Designing a minibinder against heat shock protein HslJ

An arginine sits in a loop just beyond a strand of our target, heat shock protein HslJ from Sinobacterium, offering both a backbone for hydrogen bonding and a long side chain to lean against. The starting binder, 89 residues long, lays its first strand alongside this stretch. Every structure and binding outcome discussed here is computed, not measured.

The target sequence is: MKKILLAALIASTAACSQLNGVTDMMSSDSLVGKWDISSINNEAVNEDSKAYIEFGKDGKVHGNSSCNNFTGGFDIAKMGLDFGPIAGTRKLCDNAANLQETKLLQALPKVSDYGIEDGGLVLKDAEGNTLVKAQRQ

The starting binder is: GYYYPVDVVVFYSDGSQLTILILVDEEDNEILISVFDENGNPVTVKSKKVTLEEEEEDDDDDDEYVTFELETEYGEIEFPIFFNDDDDQ

In silico complex, binder last:
Amino acid sequence: MKKILLAALIASTAACSQLNGVTDMMSSDSLVGKWDISSINNEAVNEDSKAYIEFGKDGKVHGNSSCNNFTGGFDIAKMGLDFGPIAGTRKLCDNAANLQETKLLQALPKVSDYGIEDGGLVLKDAEGNTLVKAQRQ
Amino acid sequence: GYYYPVDVVVFYSDGSQLTILILVDEEDNEILISVFDENGNPVTVKSKKVTLEEEEEDDDDDDEYVTFELETEYGEIEFPIFFNDDDDQ
């Protein structure tokens, strides 16, 4: 039993080595990185939207709603995804951008789970409803 | 002194919000922070910390920002403010 554990540890270290190279750029299962937001509450973002969300290695998330920047904390240690409070500045943009911002910033704090499917990110509430969809940049 | 206002809104999972008014006194290098709930009632701020984030990067472009850390009676709030108002250099 103890001898088997030693072999498993060696295999684990080899897998970690590979992540330091090319695979860091291609990690499809990694939440870390920048994601272009494509829909909010199953409604497509505005045509000229540049909204995005970026997850940092430090447990901080930031992005832009296509109007204001926003930030928060995130935690995935408990088999899901939990944002802390989401803070954003309040400059005014056109009506469509302001409405999109409100929908996004109200949706993010409700997120409790995520999935990565075919290179797309799906953020979900506790009931499994889709809140945000995004594509890796 | 003179104040330069910055408004921030904090969104919570229960649908509640806080509004943070930041007034920067350019002459005295002072920062005044007031927090209000959805009804405009003041919220107690127990402590604040302001940190310039950018020291490790040699490139001083539009990534420079100031992080605000506030301890309120509703908990801790952390957010950046980007002062890169289209000053592309």
């Amino acid at each position: 039993m103890k001898k088997i554990l030693l072999a498993a540890l060696i295999a684990s270290t080899a897998a970690c080595s590979q992540l330091n190279g090319v695979t860091d750029m291609m990690s499809s299962d990694s939440l870390v990185g920048k994601w272009d937001i494509s829909s909010i509450n199953n409604e497509a973002v505005n045509e000229d939207s540049k909204a995005y969300i970026e997850f940092g290695k430090d447990g901080k998330v930031h992005g832009n709603s296509s109007c204001n920047n926003f930030t928060g904390g995130f935690d995935i240690a408990k088999m899901g995804l939990d944002f802390g409070p989401i803070a954003g500045t309040r400059k005014l943009c056109d009506n469509a951008a302001n409405l999109q911002e409100t929908k996004l910033l109200q949706a993010l704090p409700k997120v409790s789970d995520y999935g990565i499917e075919d290179g797309g990110l799906v953020l979900k509430d506790a009931e499994g409803n889709t809140l945000v969809k995004a594509q890796r940049q | 002194g003179y104040y330069y206002p910055v408004d921030v809104v904090v969104f919570y999972s229960d649908g509640s919000q806080l509004t943070i008014l930041i007034l920067v006194d350019e002459e005295d290098n002072e920062i005044l922070i007031s927090v209000f709930d959805e009804n405009g009632n003041p919220v107690t701020v127990k402590s604040k910390k302001v940190t310039l984030e950018e020291e490790e990067e040699d490139d001083d472009d539009d990534d420079e920002y100031v992080t605000f850390e506030l301890e309120t009676e509703y908990g801790e709030i952390e957010f950046p403010i980007f002062f890169n108002d289209d000053d592309d250099q």

Each mutant is built on the current lead, the best design so far, and compared with it. Replacements are always in the binder.

We begin with S to K at position 13, a loop residue resting on target P109, plus E to D at 57 and E to K at 76, both without steady target contact. Predicted affinity increases, and this mutant becomes the current lead. K13 keeps the proline contact, forms a salt bridge with target D82 and hydrogen bonds to the backbone of target P109 and V111. Its long, positive side chain probably explains the gain, although it is not tested alone.

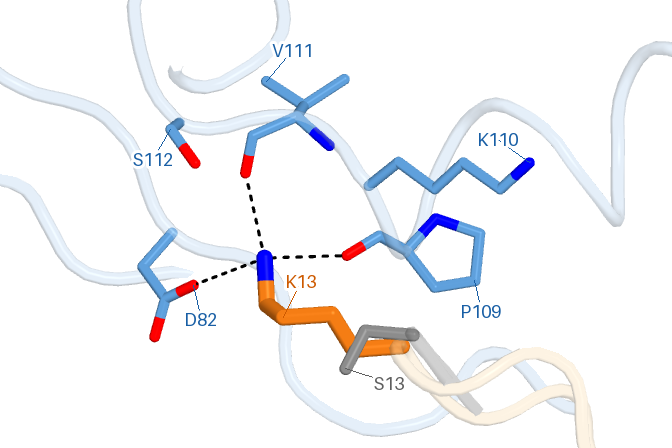
S to K at position 13, with the old side chain gray, the new one orange, and target residues including D82, P109 and V111 blue. These views use one predicted model apiece and draw its polar contacts as dashes; a bond that most other predictions lack is treated as absent in the text.

Next come D to L at position 7, V to I at 10 and P to H at 80, whose original residues touch target R90, P85 and T71 respectively. The set merits a look because it impairs predicted binding. The binder shifts, H80 meets target K60, and binder E78 loses its salt bridge to that lysine, while binder F11 leaves target Q106. New contacts along the binder's sixth strand apparently do not compensate.

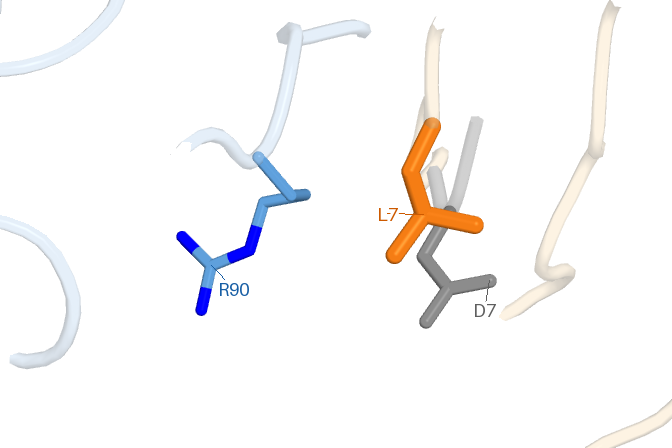
D to L at position 7, beside target R90.

Now take V to N at positions 8 and 9, V to F at 10 and K to E at 13. The valines line the target from P85 to R90, and the lysine pairs with target D82. My read of the prediction is probably a large loss in affinity. No reliable bound arrangement emerges. Plausibly, glutamate repels target D82, and asparagine supports a strand less well than valine.

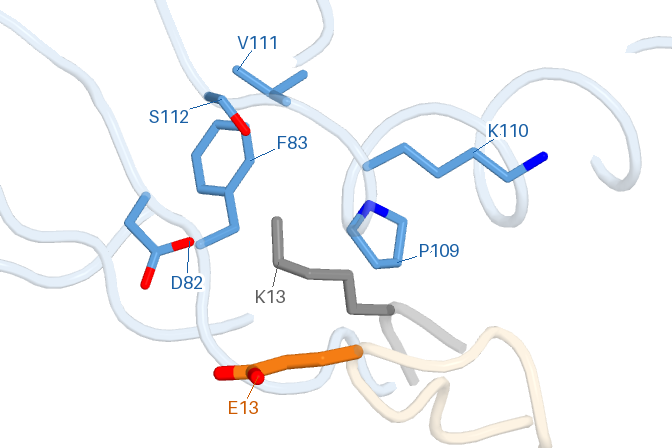
K to E at position 13, overlaid on the earlier pose near target D82 and P109.

Consider V to I at position 8, V to L at 10, Y to F at 12 and F to W at 79. Binder V8 grazes the target strand, V10 and Y12 touch target P85, and F79 touches target A87. The computed call is worse. In a shifted pose, L10 meets target A87, F12 and W79 meet target P85, and the contacts with target K60 and T71 disappear. The added bulk may displace the sixth strand.

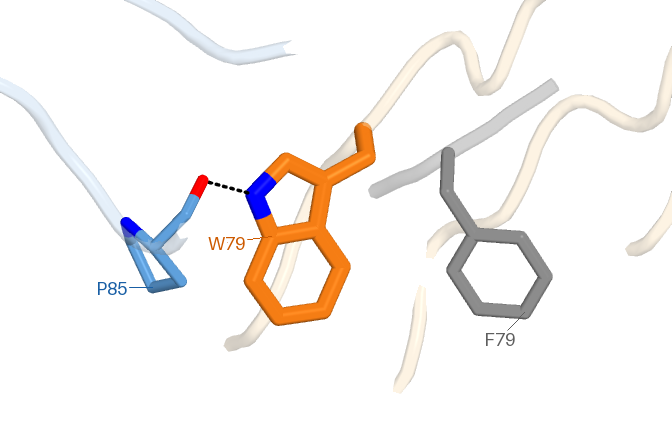
F to W at position 79 near target P85, with the old binder overlaid on the new pose.

Binder V9 lies against target R90, F11 against the target's helical L105 and Q106, and E78 pairs with target K60. If we introduce V to L at position 9, F to E at 11 and E to Y at 78, we see much looser predicted binding. The binder cannot be placed with confidence. Putting a charge against a leucine while removing a salt bridge is a likely cause.

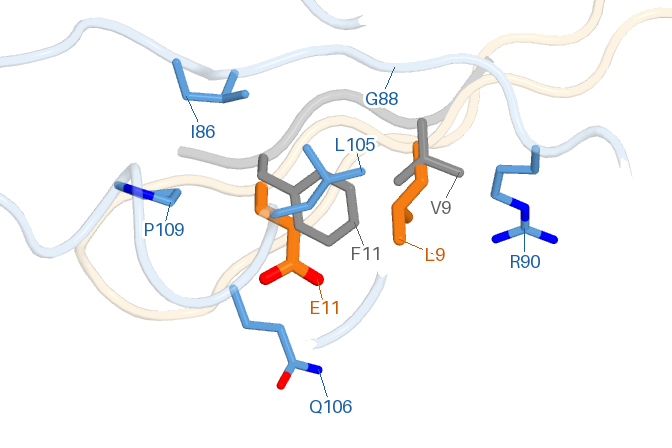
F to E at position 11 and V to L at 9, with target R90, L105 and Q106.

Another mutant combines V to Q at position 6, K to I at 13, E to F at 78 and Q to Y at 89. Of the old residues, only K13 and E78 steadily engage the target, notably its D82 and K60. Modelled binding strength shrinks sharply, leaving no trustworthy pose. Neither hydrophobic newcomer can form a salt bridge, which probably matters.

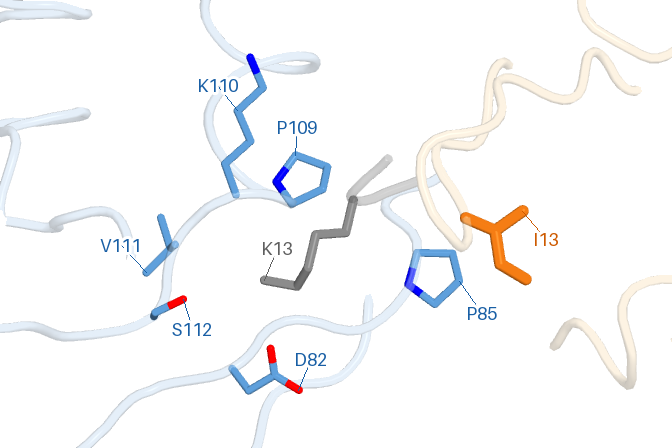
K to I at position 13, overlaid on the earlier pose near target D82 and P109.

We turn to F to M at position 11, K to S at 13 and Q to P at 89, changing the ring on target L105, the partner of target D82 and the free terminal residue. Predicted affinity decreases greatly relative to the current lead, and the placement is uncertain. Since the starting binder docks with serine at 13, losing the ring may well contribute.

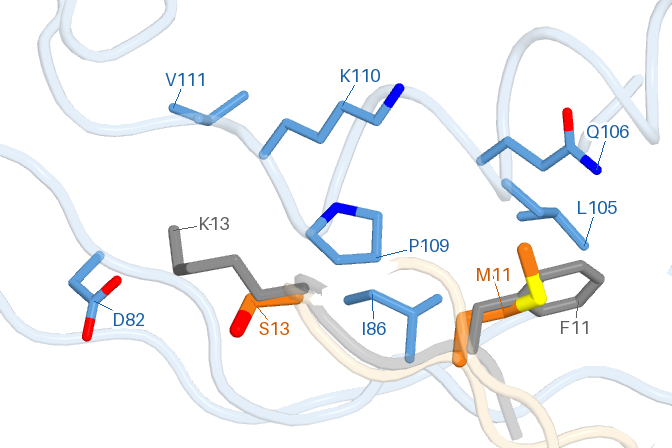
F to M at position 11 and K to S at 13, overlaid on the earlier pose near target D82, L105 and P109.

Next are D to E at position 7, which touches target R90, F to Y at 11, which touches target L105 and Q106, and K to A at 48, which has no steady partner. These deserve attention because they improve predicted binding, and all three enter the current lead. E7 and Y11 keep their predecessors' contacts, and binder V8 now settles against target T89. Slightly snugger strand pairing is possible, but no single replacement can take the credit.

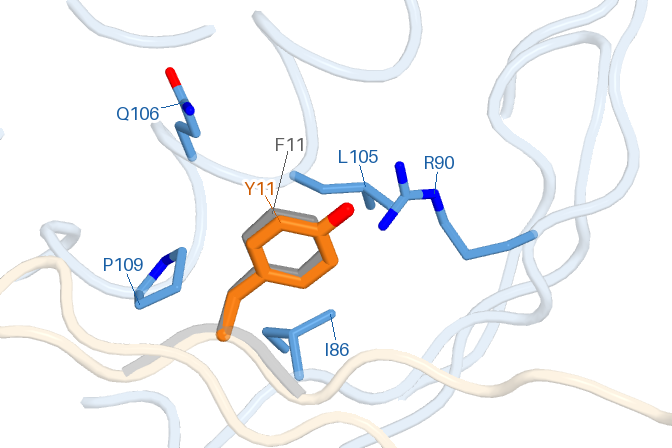
F to Y at position 11, with target I86, L105 and Q106.

Now try Y to Q at position 12, E to K at 78 and D to G at 86, whose old residues respectively rest on target P85, pair with target K60 and brush target K91. I read the prediction as a probable large loss in affinity. Q12 only grazes target P109, and neither K78 nor G86 holds a contact. Removing a ring from the proline and reversing a paired charge could both be costly.

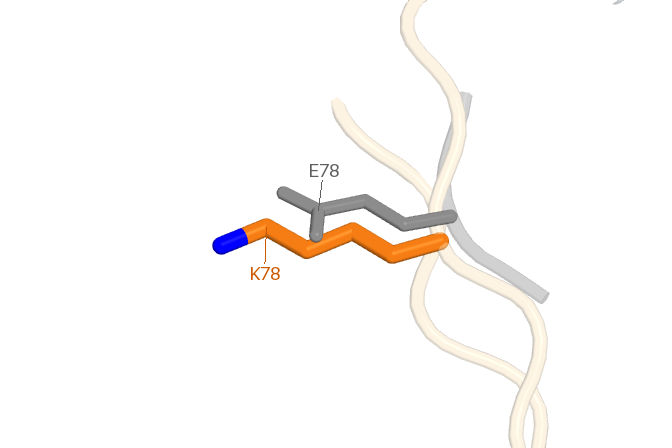
E to K at position 78, with the old binder overlaid on the new pose and no target residue near enough to draw.

Take V to L at position 9, K to F at 13, Q to S at 17 and F to T at 82. The first two originals engage target R90 and D82, while the others skim target Q106 and N69. The computed verdict is far worse, with no dependable pose. The lysine's polar bonds are necessarily forfeited, and leucine may suit the paired strand less well than valine.

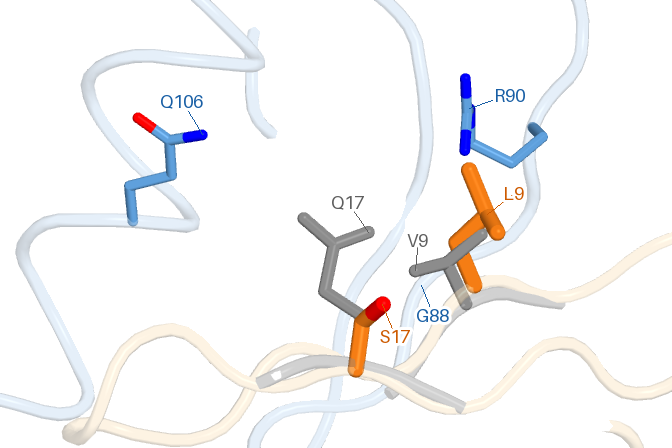
V to L at position 9 and Q to S at 17, overlaid on the earlier pose near target G88, R90 and Q106.

Binder Y4 and I31 have no steady target contact, and D86 just reaches target K91. If we introduce Y to I at position 4, I to A at 31 and D to N at 86, we see roughly steady predicted binding, so the current lead stays. The pose shifts, and A31 makes a backbone hydrogen bond with target I4 and touches target L6. These contacts may add little, or be offset as binder V8 leaves target T89.

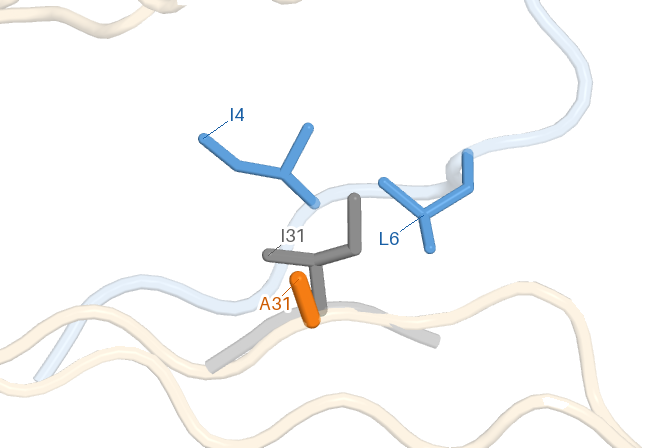
I to A at position 31 near target I4 and L6, with the old binder overlaid on the new pose.

The following mutant carries F to T at position 79, I to A at 81 and D to S at 86. The phenylalanine rests on target A87, and the other two lightly touch target T89 and K91. Modelled binding strength persists at about the same level, and the replacements are not kept. T79 and A81 make only glancing contacts, but binder P80 shifts onto target N69, F70 and A87, perhaps making up for the missing ring.

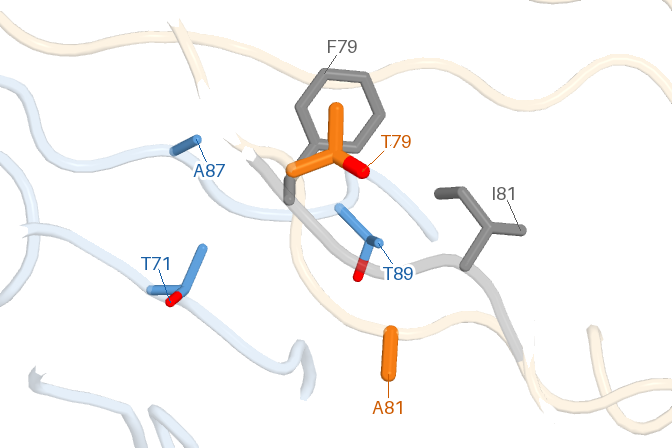
F to T at position 79 and I to A at 81, with target T71, A87 and T89.

On the first strand, we make V to Y at position 8, V to Q at 9 and Y to F at 11, where the old side chains meet target T89, R90 and the L105 helix respectively. Predicted affinity decreases greatly. Q9 gains a hydrogen bond to target R90, but the binder moves, and its E7 loses the backbone bond to that arginine. Because earlier leads accommodate F11, suspicion falls on the valine replacements.

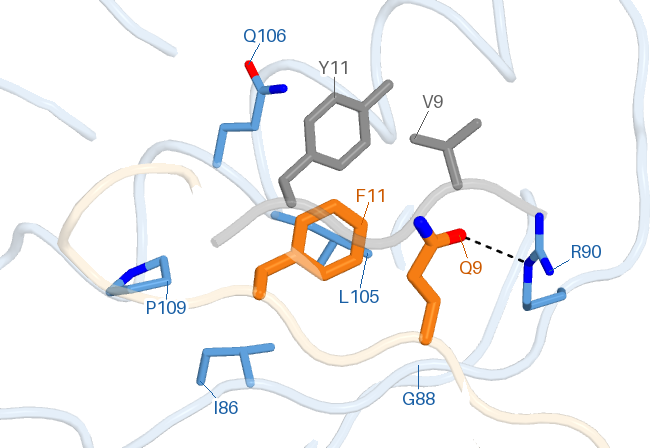
Y to F at position 11 and V to Q at 9, with target G88, R90, L105 and Q106.

Consider Y to M at position 12, K to Y at 13 and F to S at 82, which respectively touch target P85, pair with target D82 and skim target N69. This mutant is instructive because it severely impairs predicted binding. In the shifted pose, M12 still meets the proline, but Y13 scarcely reaches target P109 and S82 has no steady partner. Losing the lysine's bonds is the likeliest explanation.

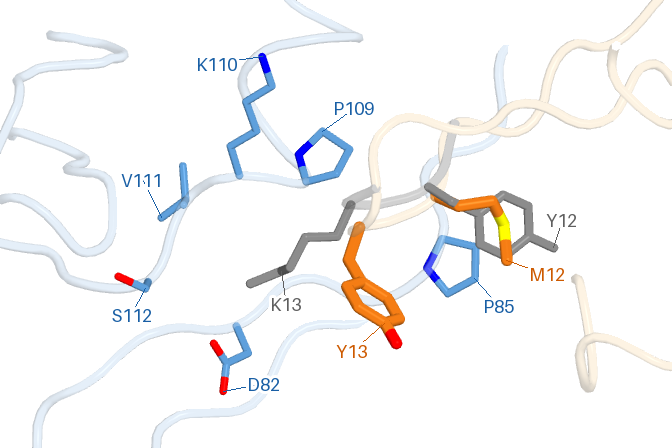
K to Y at position 13 and Y to M at 12, with target D82, P85 and P109.

Now come Y to N at position 11, K to S at 13 and I to T at 31, changing the ring on the target helix, the partner of target D82 and a residue outside the interface. My reading of the model is probably a large drop in affinity. No convincing complex forms, presumably because short polar side chains can replace neither the ring's surface nor the lysine's reach.

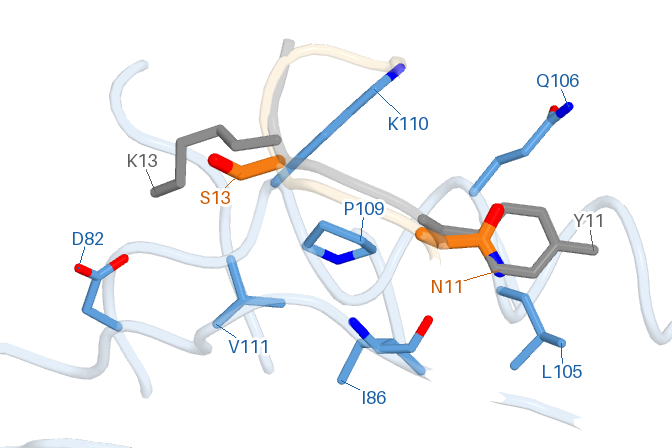
Y to N at position 11 and K to S at 13, overlaid on the earlier pose near target D82, L105 and P109.

Toward the binder's tail, we make F to Y at position 82, D to E at 85, and D to N at 87 and 88. The phenylalanine skims target N69, and the aspartates have no steady contacts. The computed call is better, and this mutant becomes the current lead. The pose shifts, with Y82 still skimming target N69 and N87 brushing target K91. Such faint contacts do not explain the gain.

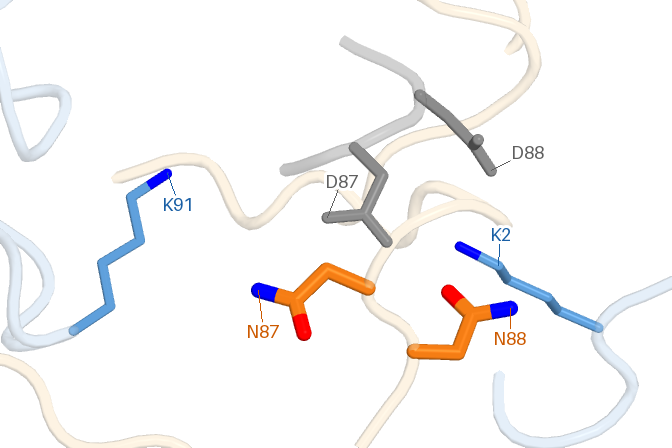
D to N at positions 87 and 88 near target K2 and K91, with the old binder overlaid on the new pose.

That mutant is the best design overall, with a confidently modelled interface and far better predicted binding than the start. It carries the replacement residues E7, Y11, K13, A48, D57, K76, Y82, E85, N87 and N88.

Its sequence is: GYYYPVEVVVYYKDGSQLTILILVDEEDNEILISVFDENGNPVTVKSAKVTLEEEEDDDDDDDEYVTFELETEYGKIEFPIYFNEDNNQ

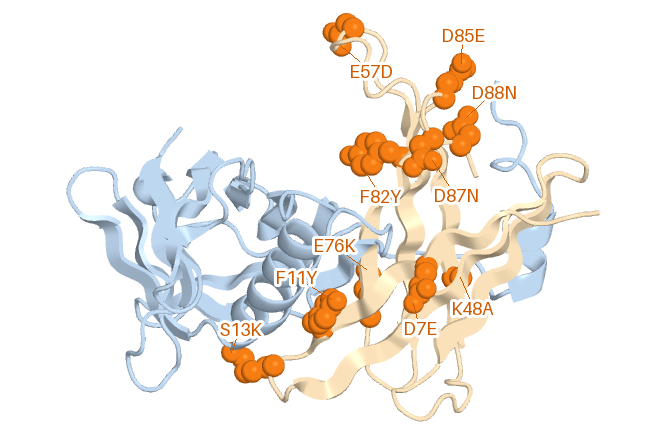
The final complex, with the target pale blue, the binder pale orange and side chains that differ from the start as orange spheres.

What does this target want? The predictions favor a binder strand whose backbone at positions 7, 9 and 11 pairs with target R90, G88 and I86. Along it, they favor an acidic residue at 7, compact valines at 8 to 10, an aromatic ring at 11 against target L105 and Q106, and tyrosine at 12 on target P85. Two salt bridges complete the interface: lysine at 13 to target D82, reinforced by hydrogen bonds to the target backbone, and glutamate at 78 to target K60. Binder F79 and P80 cover target A87 and T71, although the ring at 79 appears dispensable.

Since replacements always come in groups, these preferences remain inferences. With that caution, the predictions argue against removing or reversing either paired charge, giving up the ring at 11, or placing bulkier or polar side chains at positions 8 to 10.